A surface that mixes exposed hydrophobic strands with loops rich in acidic residues poses a double problem: a binder must cover the nonpolar side chains while leaving polar groups with partners or access to water. Here that surface belongs to a SUKH-4 immunity protein from a Rhodococcus toxin-antitoxin system, and the binder is a helical minibinder of 65 residues. All structures and effects on binding are computed, not measured.

Target sequence: MGFSLIFVRVHGDEQRDADRDAVAAFLETRGLRAAGSAGRGSLLVDADGQALSFDGHWTDLHLDPLDQEEPLSGGIDHASLSDEETTFIYELCVAAGFLIANLQGNPTYLVPGANHAPEDVPDQEDIDWVNSAAELRQALAGNFDDFRAWRDRVVAQYADGRADRE

Starting binder sequence: SRKRRRRQLRFLFVIAIHFRKQYDFYDALGGSLSDRALARRYFDEFYYYRDIIRDEYGVKVPFKA

Computed backbone of the complex, before any changes:
Amino acid sequence: MGFSLIFVRVHGDEQRDADRDAVAAFLETRGLRAAGSAGRGSLLVDADGQALSFDGHWTDLHLDPLDQEEPLSGGIDHASLSDEETTFIYELCVAAGFLIANLQGNPTYLVPGANHAPEDVPDQEDIDWVNSAAELRQALAGNFDDFRAWRDRVVAQYADGRADRE
Amino acid sequence: SRKRRRRQLRFLFVIAIHFRKQYDFYDALGGSLSDRALARRYFDEFYYYRDIIRDEYGVKVPFKA
Repeated sequence: MGFSLIFVRVHGDEQRDADRDAVAAFLETRGLRAAGSAGRGSLLVDADGQALSFDGHWTDLHLDPLDQEEPLSGGIDHASLSDEETTFIYELCVAAGFLIANLQGNPTYLVPGANHAPEDVPDQEDIDWVNSAAELRQALAGNFDDFRAWRDRVVAQYADGRADRE
Repeated sequence: SRKRRRRQLRFLFVIAIHFRKQYDFYDALGGSLSDRALARRYFDEFYYYRDIIRDEYGVKVPFKA
């Protein structure tokens, strides 16, 4: 089980297309491309075809190919929430006009750079508005800290042998 | 409420389509053990959400273009 975020542009629960010119510029500036086929998924790769890495960890960060007919979306399913990773995600979503759907919930929607009106987001009571990579990381930190705390407790229990009957 | 239920359904569809796309990508690569492991993970996630949509909302999720 990973930590999943989905990048989409929405209007009243309907998907809208990304700013494709801005996405193209964002990728070109960074020497990146979407490896994949329209409607069949993708992976962001560098010029050598290698997946991105943040702080020495590979990522499954992806964006739909710019030549597909359907509205673009993207995501990451094994987020580490390092500073490099959250900065990249923030900047990509600002460039593309994406909000971030947090599959862990609470909040479910994170809106960077005020790129969506409140009425266009499906659940206005489940939004966090972020205006920097640091704010994005903080908005997600509670979920990730809770996940890590649970894992650390389970590991400590087995290492100590103190979870005897459960 | 009926409105909250409709919003949940739409969100579940976004999730299911996301995992189906990524399954298709890694399955088509057909190569390394890590690619196959990712495809299997995405396969399981897609069907998990497809089953919720079918069982809780009575809606069929198309999985072929």

Each mutant is made from, and compared with, the parent sequence, meaning the best design up to that point.

## Mutant 1: Q22F

When Q22F is introduced into the parent sequence, predicted binding declines sharply. Gln22, on the binder's first helix, hydrogen-bonds to the backbone of target Ser42 and rests against His62. The mutant cannot be placed reliably on the target, but a bulky ring without hydrogen-bonding groups plausibly suits this polar spot poorly.

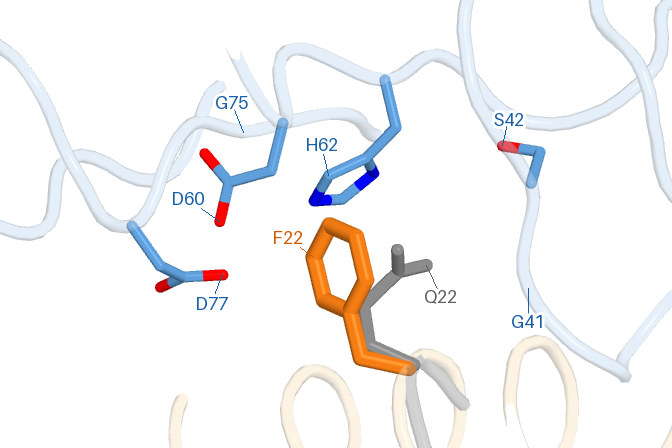
Q22F overlaid on the parent pose near target Ser42, His62 and Asp77, with the old side chain gray, the new one orange and target residues blue. These views use one predicted model apiece and draw its polar contacts as dashes; the discussion ignores those that don't recur across predictions.

## Mutant 2: R10H and F25H

The R10H/F25H mutant shows much poorer predicted binding. In the parent sequence, Arg10 hydrogen-bonds to the backbone of target Gly12 and touches Asp13, while binder Phe25 covers target Ala35, Gly36 and Gly41 through Leu43. No dependable pose emerges, and the loss cannot be assigned to either change alone.

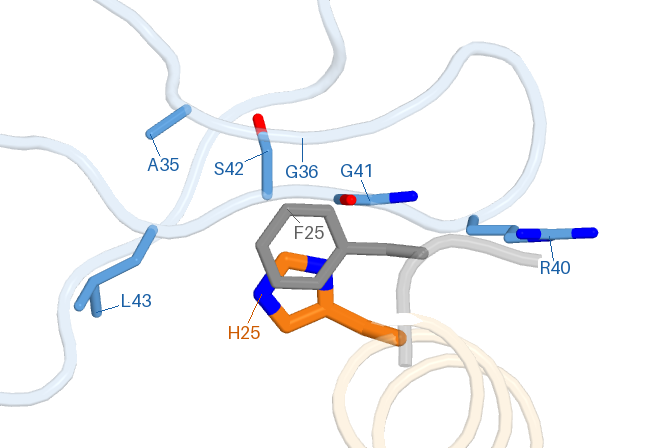
F25H beside target Ala35, Arg40, Ser42 and Leu43.

## Mutant 3: Q22S and F25H

Together, Q22S and F25H are expected to make the binder far inferior to the parent sequence. The binding geometry is again uncertain. Serine may be too short to reach target Ser42, and histidine too polar for the patch around target Leu43, although neither change is tested separately.

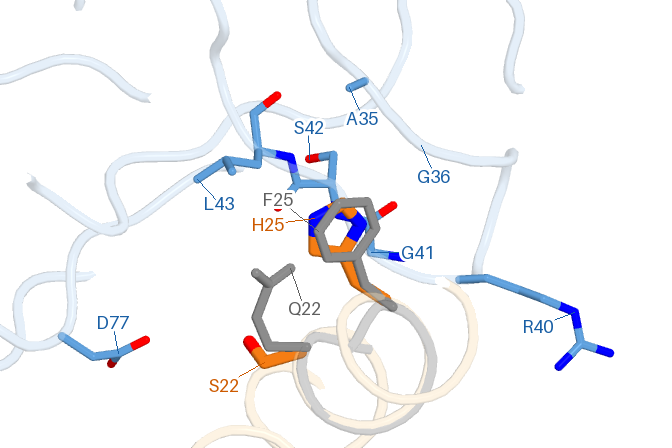
Q22S and F25H overlaid on the parent pose near target Ser42, Leu43 and Asp77.

## Mutant 4: F25T

The F25T mutant seems, as modelled, to bind less strongly than the parent sequence. Its contacts cannot be assigned with confidence. A small, partly polar threonine probably covers less of the target surface around Ser42 and Leu43 than phenylalanine does, and its β-branch is less favorable in a helix.

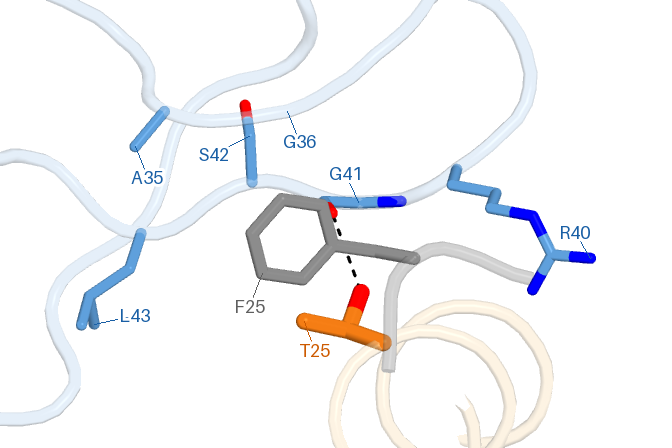
F25T beside target Gly36, Gly41, Ser42 and Leu43.

## Mutant 5: R41E

With R41E introduced, predicted binding improves. Arg41, on the binder's second helix, lies against target His78 and hydrogen-bonds to it; glutamate keeps a hydrogen bond to the same residue. A shorter, acidic side chain may be a better partner for the histidine, though the contacts alone do not explain the gain. R41E is carried forward.

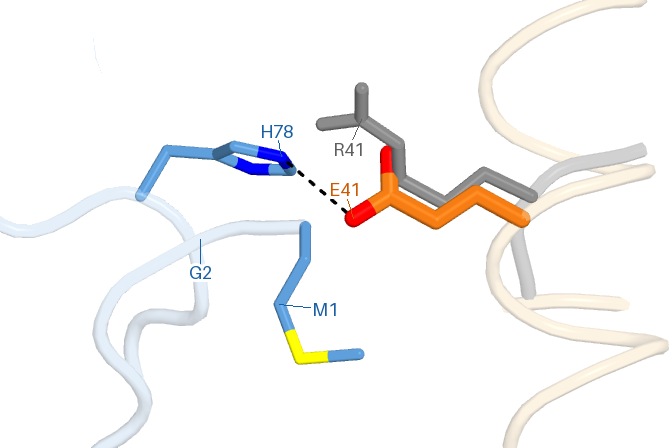
R41E beside target Met1, Gly2 and His78.

## Mutant 6: E41N

The E41N mutant shows essentially unchanged computed binding. Asparagine gives up the hydrogen bond to target His78 and only grazes that residue and Met1. The bond therefore appears dispensable, and the preceding gain may owe more to removing arginine than to adding an acid. The parent sequence keeps Glu41.

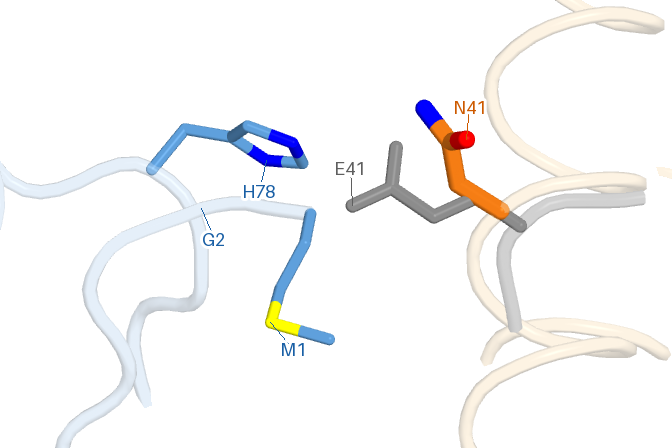
E41N near target Met1, Gly2 and His78.

## Mutant 7: R7G

In predicted binding, R7G leaves the binder on par with the parent sequence. Binder Arg7 forms a salt bridge with target Asp13, hydrogen-bonds to the Glu119 backbone and leans on Pro122, whereas glycine merely brushes target Tyr109 and Pro122. The contacts do not explain why this costs so little. Arg7 stays in the binder.

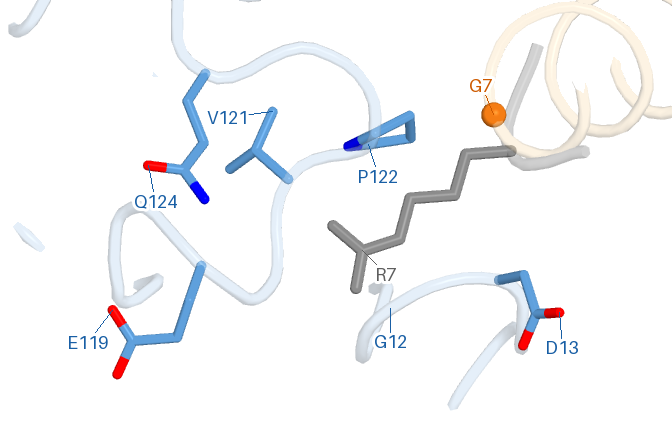
R7G near target Asp13, Glu119 and Pro122.

## Mutant 8: F19T

The F19T mutant is predicted to bind far less strongly than the parent sequence. Binder Phe19 sits against target Leu103, while threonine finds no lasting partner. New contacts elsewhere, from binder His18 to target His62 and binder Tyr42 to target Asp77, do not compensate, suggesting that hydrophobic cover of the leucine matters.

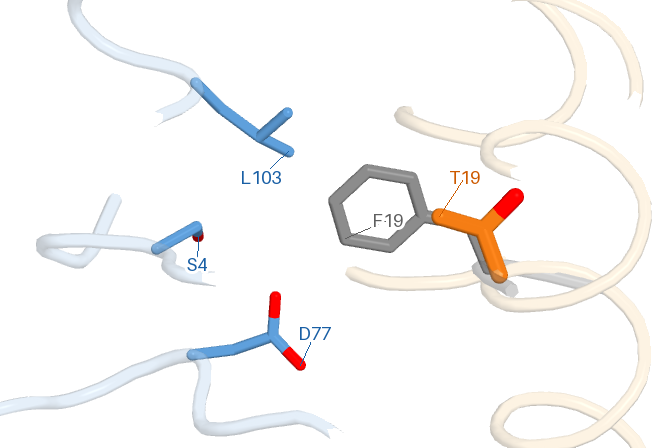
F19T beside target Ser4, Asp77 and Leu103.

## Mutant 9: F11L and E41Y

When F11L and E41Y enter the parent sequence, modelled binding holds steady. Binder Leu11 retains target Tyr109 but loses Ala101 and Thr108. Binder Tyr41 trades the hydrogen bond to target His78 for packing against Met1, Gly2 and His78. The changes may each be neutral or may offset one another; neither is kept.

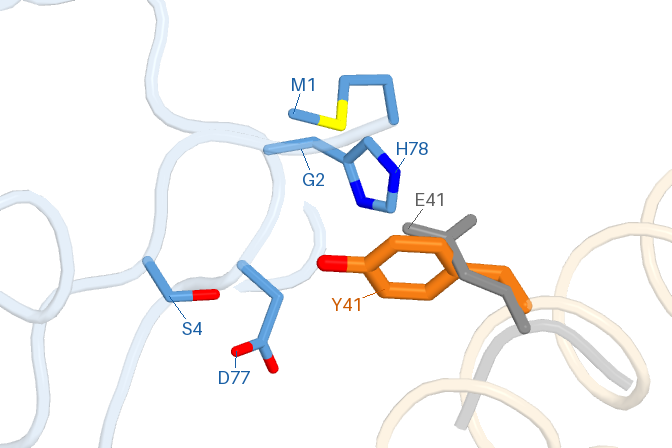
E41Y beside target Met1, Gly2 and His78.

## Mutant 10: R10F

The R10F mutant shows better predicted binding. Binder Arg10 at this stage touches target Asp13 and hydrogen-bonds to its backbone. Phenylalanine instead spreads across target Val10, Asp13, Glu14 and Gln15. Although this stretch is acidic, its valine, backbone and side-chain methylenes probably offer a good seat for a flat ring. R10F joins the parent sequence.

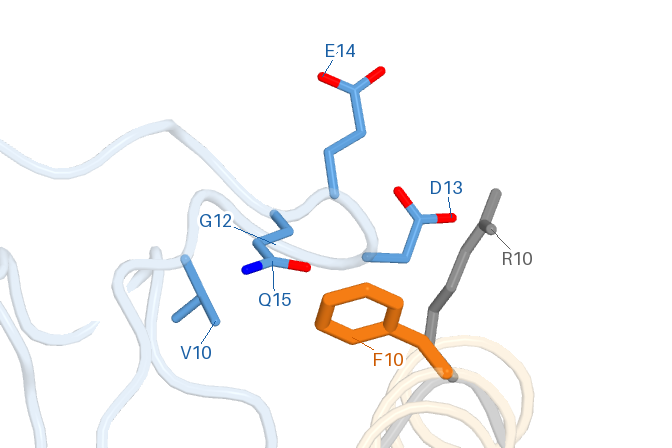
R10F beside target Val10, Asp13, Glu14 and Gln15.

## Mutant 11: K21F

K21F is expected to leave the binder greatly inferior to the parent sequence. Binder Lys21 forms a salt bridge with target Asp64 and lies along Gly39; phenylalanine only skims target Gly39 and Gly41. Binder Arg7, Leu38 and Glu41 also lose contacts. Breaking the charge pair with little packing in return is a likely cause.

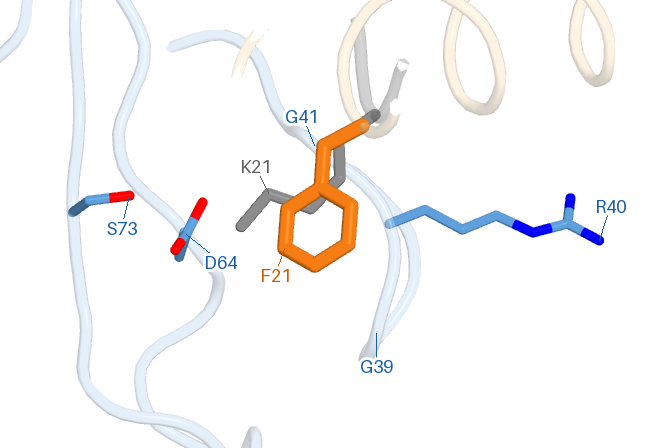
K21F near target Gly39, Gly41 and Asp64.

## Mutant 12: F11M and F25L

The F11M/F25L mutant appears, by computation, to bind more strongly than the parent sequence. Binder Met11 keeps target Tyr109 and Pro122 but releases Val8 and Ala101. Binder Leu25 keeps target Ser42 and Leu43 but loses Gly36, Gly41 and a backbone-to-backbone hydrogen bond with Arg40.

Between these positions, binder His18 gains contact with target His62, binder Phe19 reaches target Asp77, and binder Gln22 hydrogen-bonds to the backbone of target Asp60. Smaller hydrophobic side chains may let the middle of the helix settle better, but neither change can be credited alone. Both are carried forward.

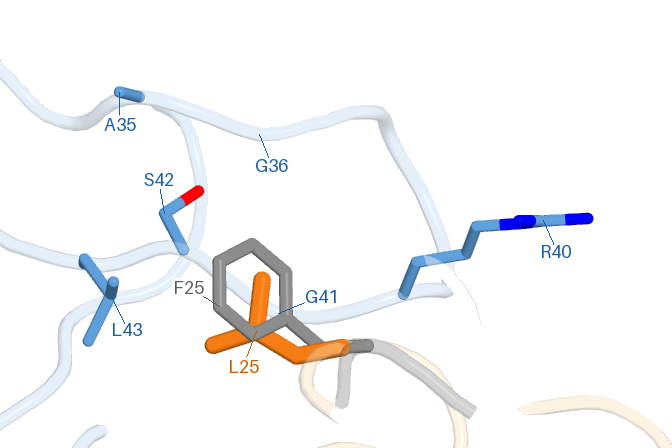
F25L beside target Arg40, Ser42 and Leu43.

## Mutant 13: R7I

On introducing R7I, predicted binding declines. Isoleucine still meets target Gly12, Asp13 and Pro122 but cannot reproduce arginine's hydrogen bonds to the Glu119 and Val121 backbones. Since glycine is tolerated in an earlier parent sequence, lost bonds may not be the whole explanation. The branched side chain may also shift the helix, as binder Phe19, Gln22 and Leu25 all lose contacts.

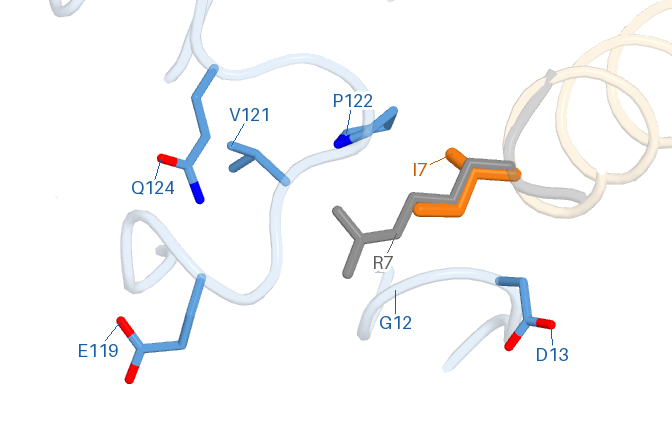
R7I near target Asp13, Glu119, Val121 and Pro122.

## Mutant 14: Y26H

The Y26H mutant shows poorer computed binding. Binder Tyr26 makes only glancing contact with target Leu43, Trp58 and Asp60, and histidine makes none that persists. Binder Leu25 regains the backbone bond to target Arg40, while binder Phe19 loses target Asp77. The tyrosine may support the interface indirectly.

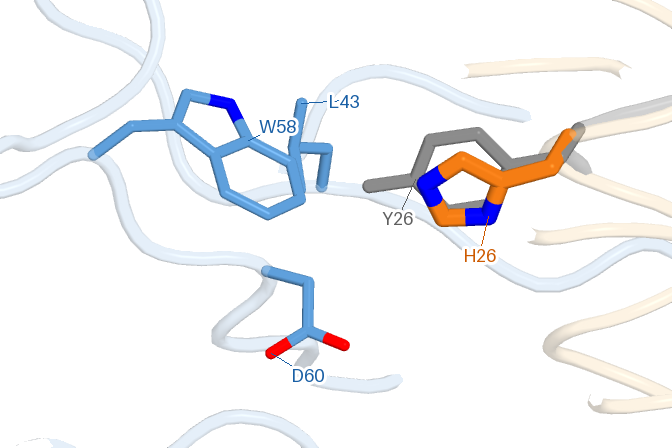
Y26H near target Leu43, Trp58 and Asp60.

## Mutant 15: I15Y

In modelled binding, I15Y puts the binder level with the parent sequence. Tyrosine preserves isoleucine's contacts with target Ile6 and Leu103 and adds Ala101, but binder His18 and Gln22 lose their respective contacts with target His62 and Asp60. The patch seems to accept a larger residue without net benefit, and the change is not kept.

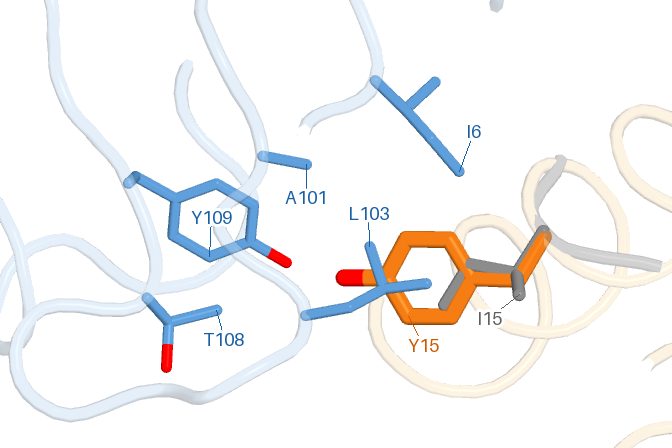
I15Y beside target Ile6, Ala101 and Leu103.

## Mutant 16: Y26E

The Y26E mutant is predicted to bind less strongly than the parent sequence. Glutamate loses tyrosine's light touch on target Leu43, Trp58 and Asp60, and binder His18, Phe19 and Gln22 shed contacts too. Repulsion from target Asp60 is possible, but histidine also fares worse here, so loss of the tyrosine ring is the simpler inference.

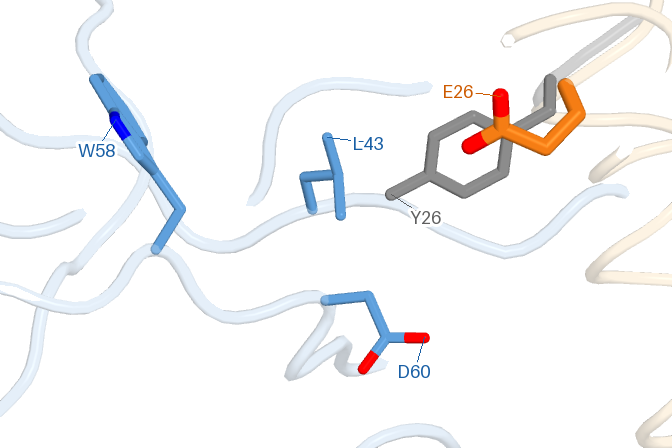
Y26E near target Leu43, Trp58 and Asp60.

## Mutant 17: R7H and F10K

When R7H and F10K are introduced together, predicted binding falls. Binder His7 hydrogen-bonds to the backbone of target Gly12 instead of Glu119 and Val121. Binder Lys10 still lies along target Asp13, Glu14 and Gln15 but misses Val10. Losing that nonpolar contact would fit the R10F result, although either change could be responsible.

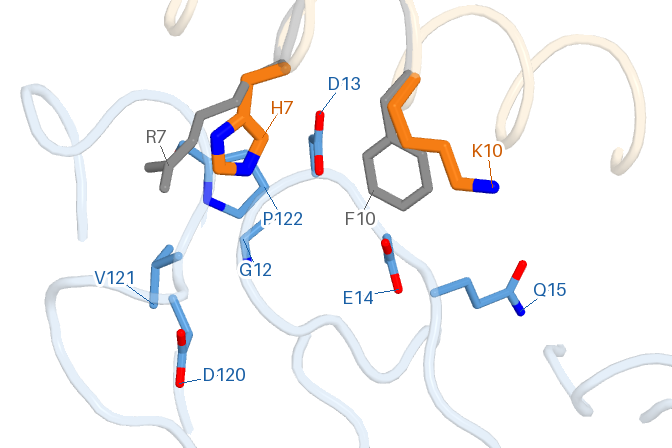
R7H and F10K near target Gly12, Asp13, Glu14, Gln15 and Pro122.

## The resulting design

The best design overall is mutant 12, which carries R10F, F11M, F25L and R41E. It is predicted to bind far better than the starting sequence, with a confidently modelled interface.

Final binder sequence: SRKRRRRQLFMLFVIAIHFRKQYDLYDALGGSLSDRALAREYFDEFYYYRDIIRDEYGVKVPFKA

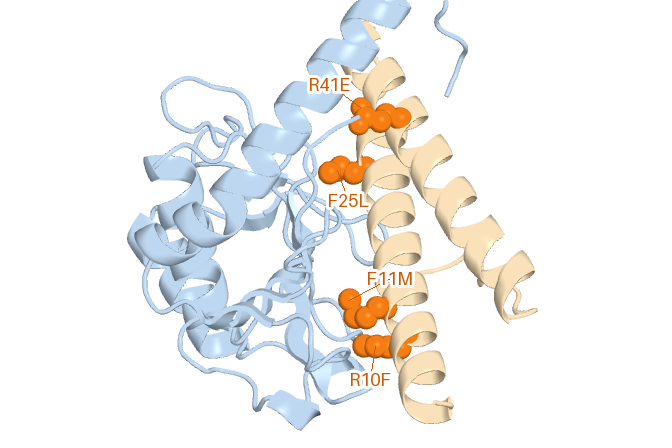
The final complex, with the target pale blue, the binder pale orange and side chains that differ from the start as orange spheres.

## What the target wants from a binder

The predictions favor a first helix that combines hydrophobic cover with well-placed polar groups. At its center, binder Phe19 covers target Leu103, binder Lys21 pairs with target Asp64, and binder Gln22 hydrogen-bonds to target Asp60, His62 and Asp77. The largest losses from single changes come from putting threonine at binder position 19 or phenylalanine at 21 or 22. Binder His18, Leu38 and Tyr42 also engage the target, at Asp77, Trp58 and Asp60 respectively, but their preferences are untested.

Around this center, the favored binder residues are nonpolar or aromatic: phenylalanine at 10, isoleucine or tyrosine at 15, methionine at 11 together with leucine at 25, and tyrosine at 26 despite its slight contact. Arginine suits binder position 7, though glycine is tolerated in an earlier background, and at 41 glutamate is preferred to arginine, with asparagine doing about as well as glutamate. The predictions argue against isoleucine at 7, a small polar residue at 25, and histidine or glutamate at 26.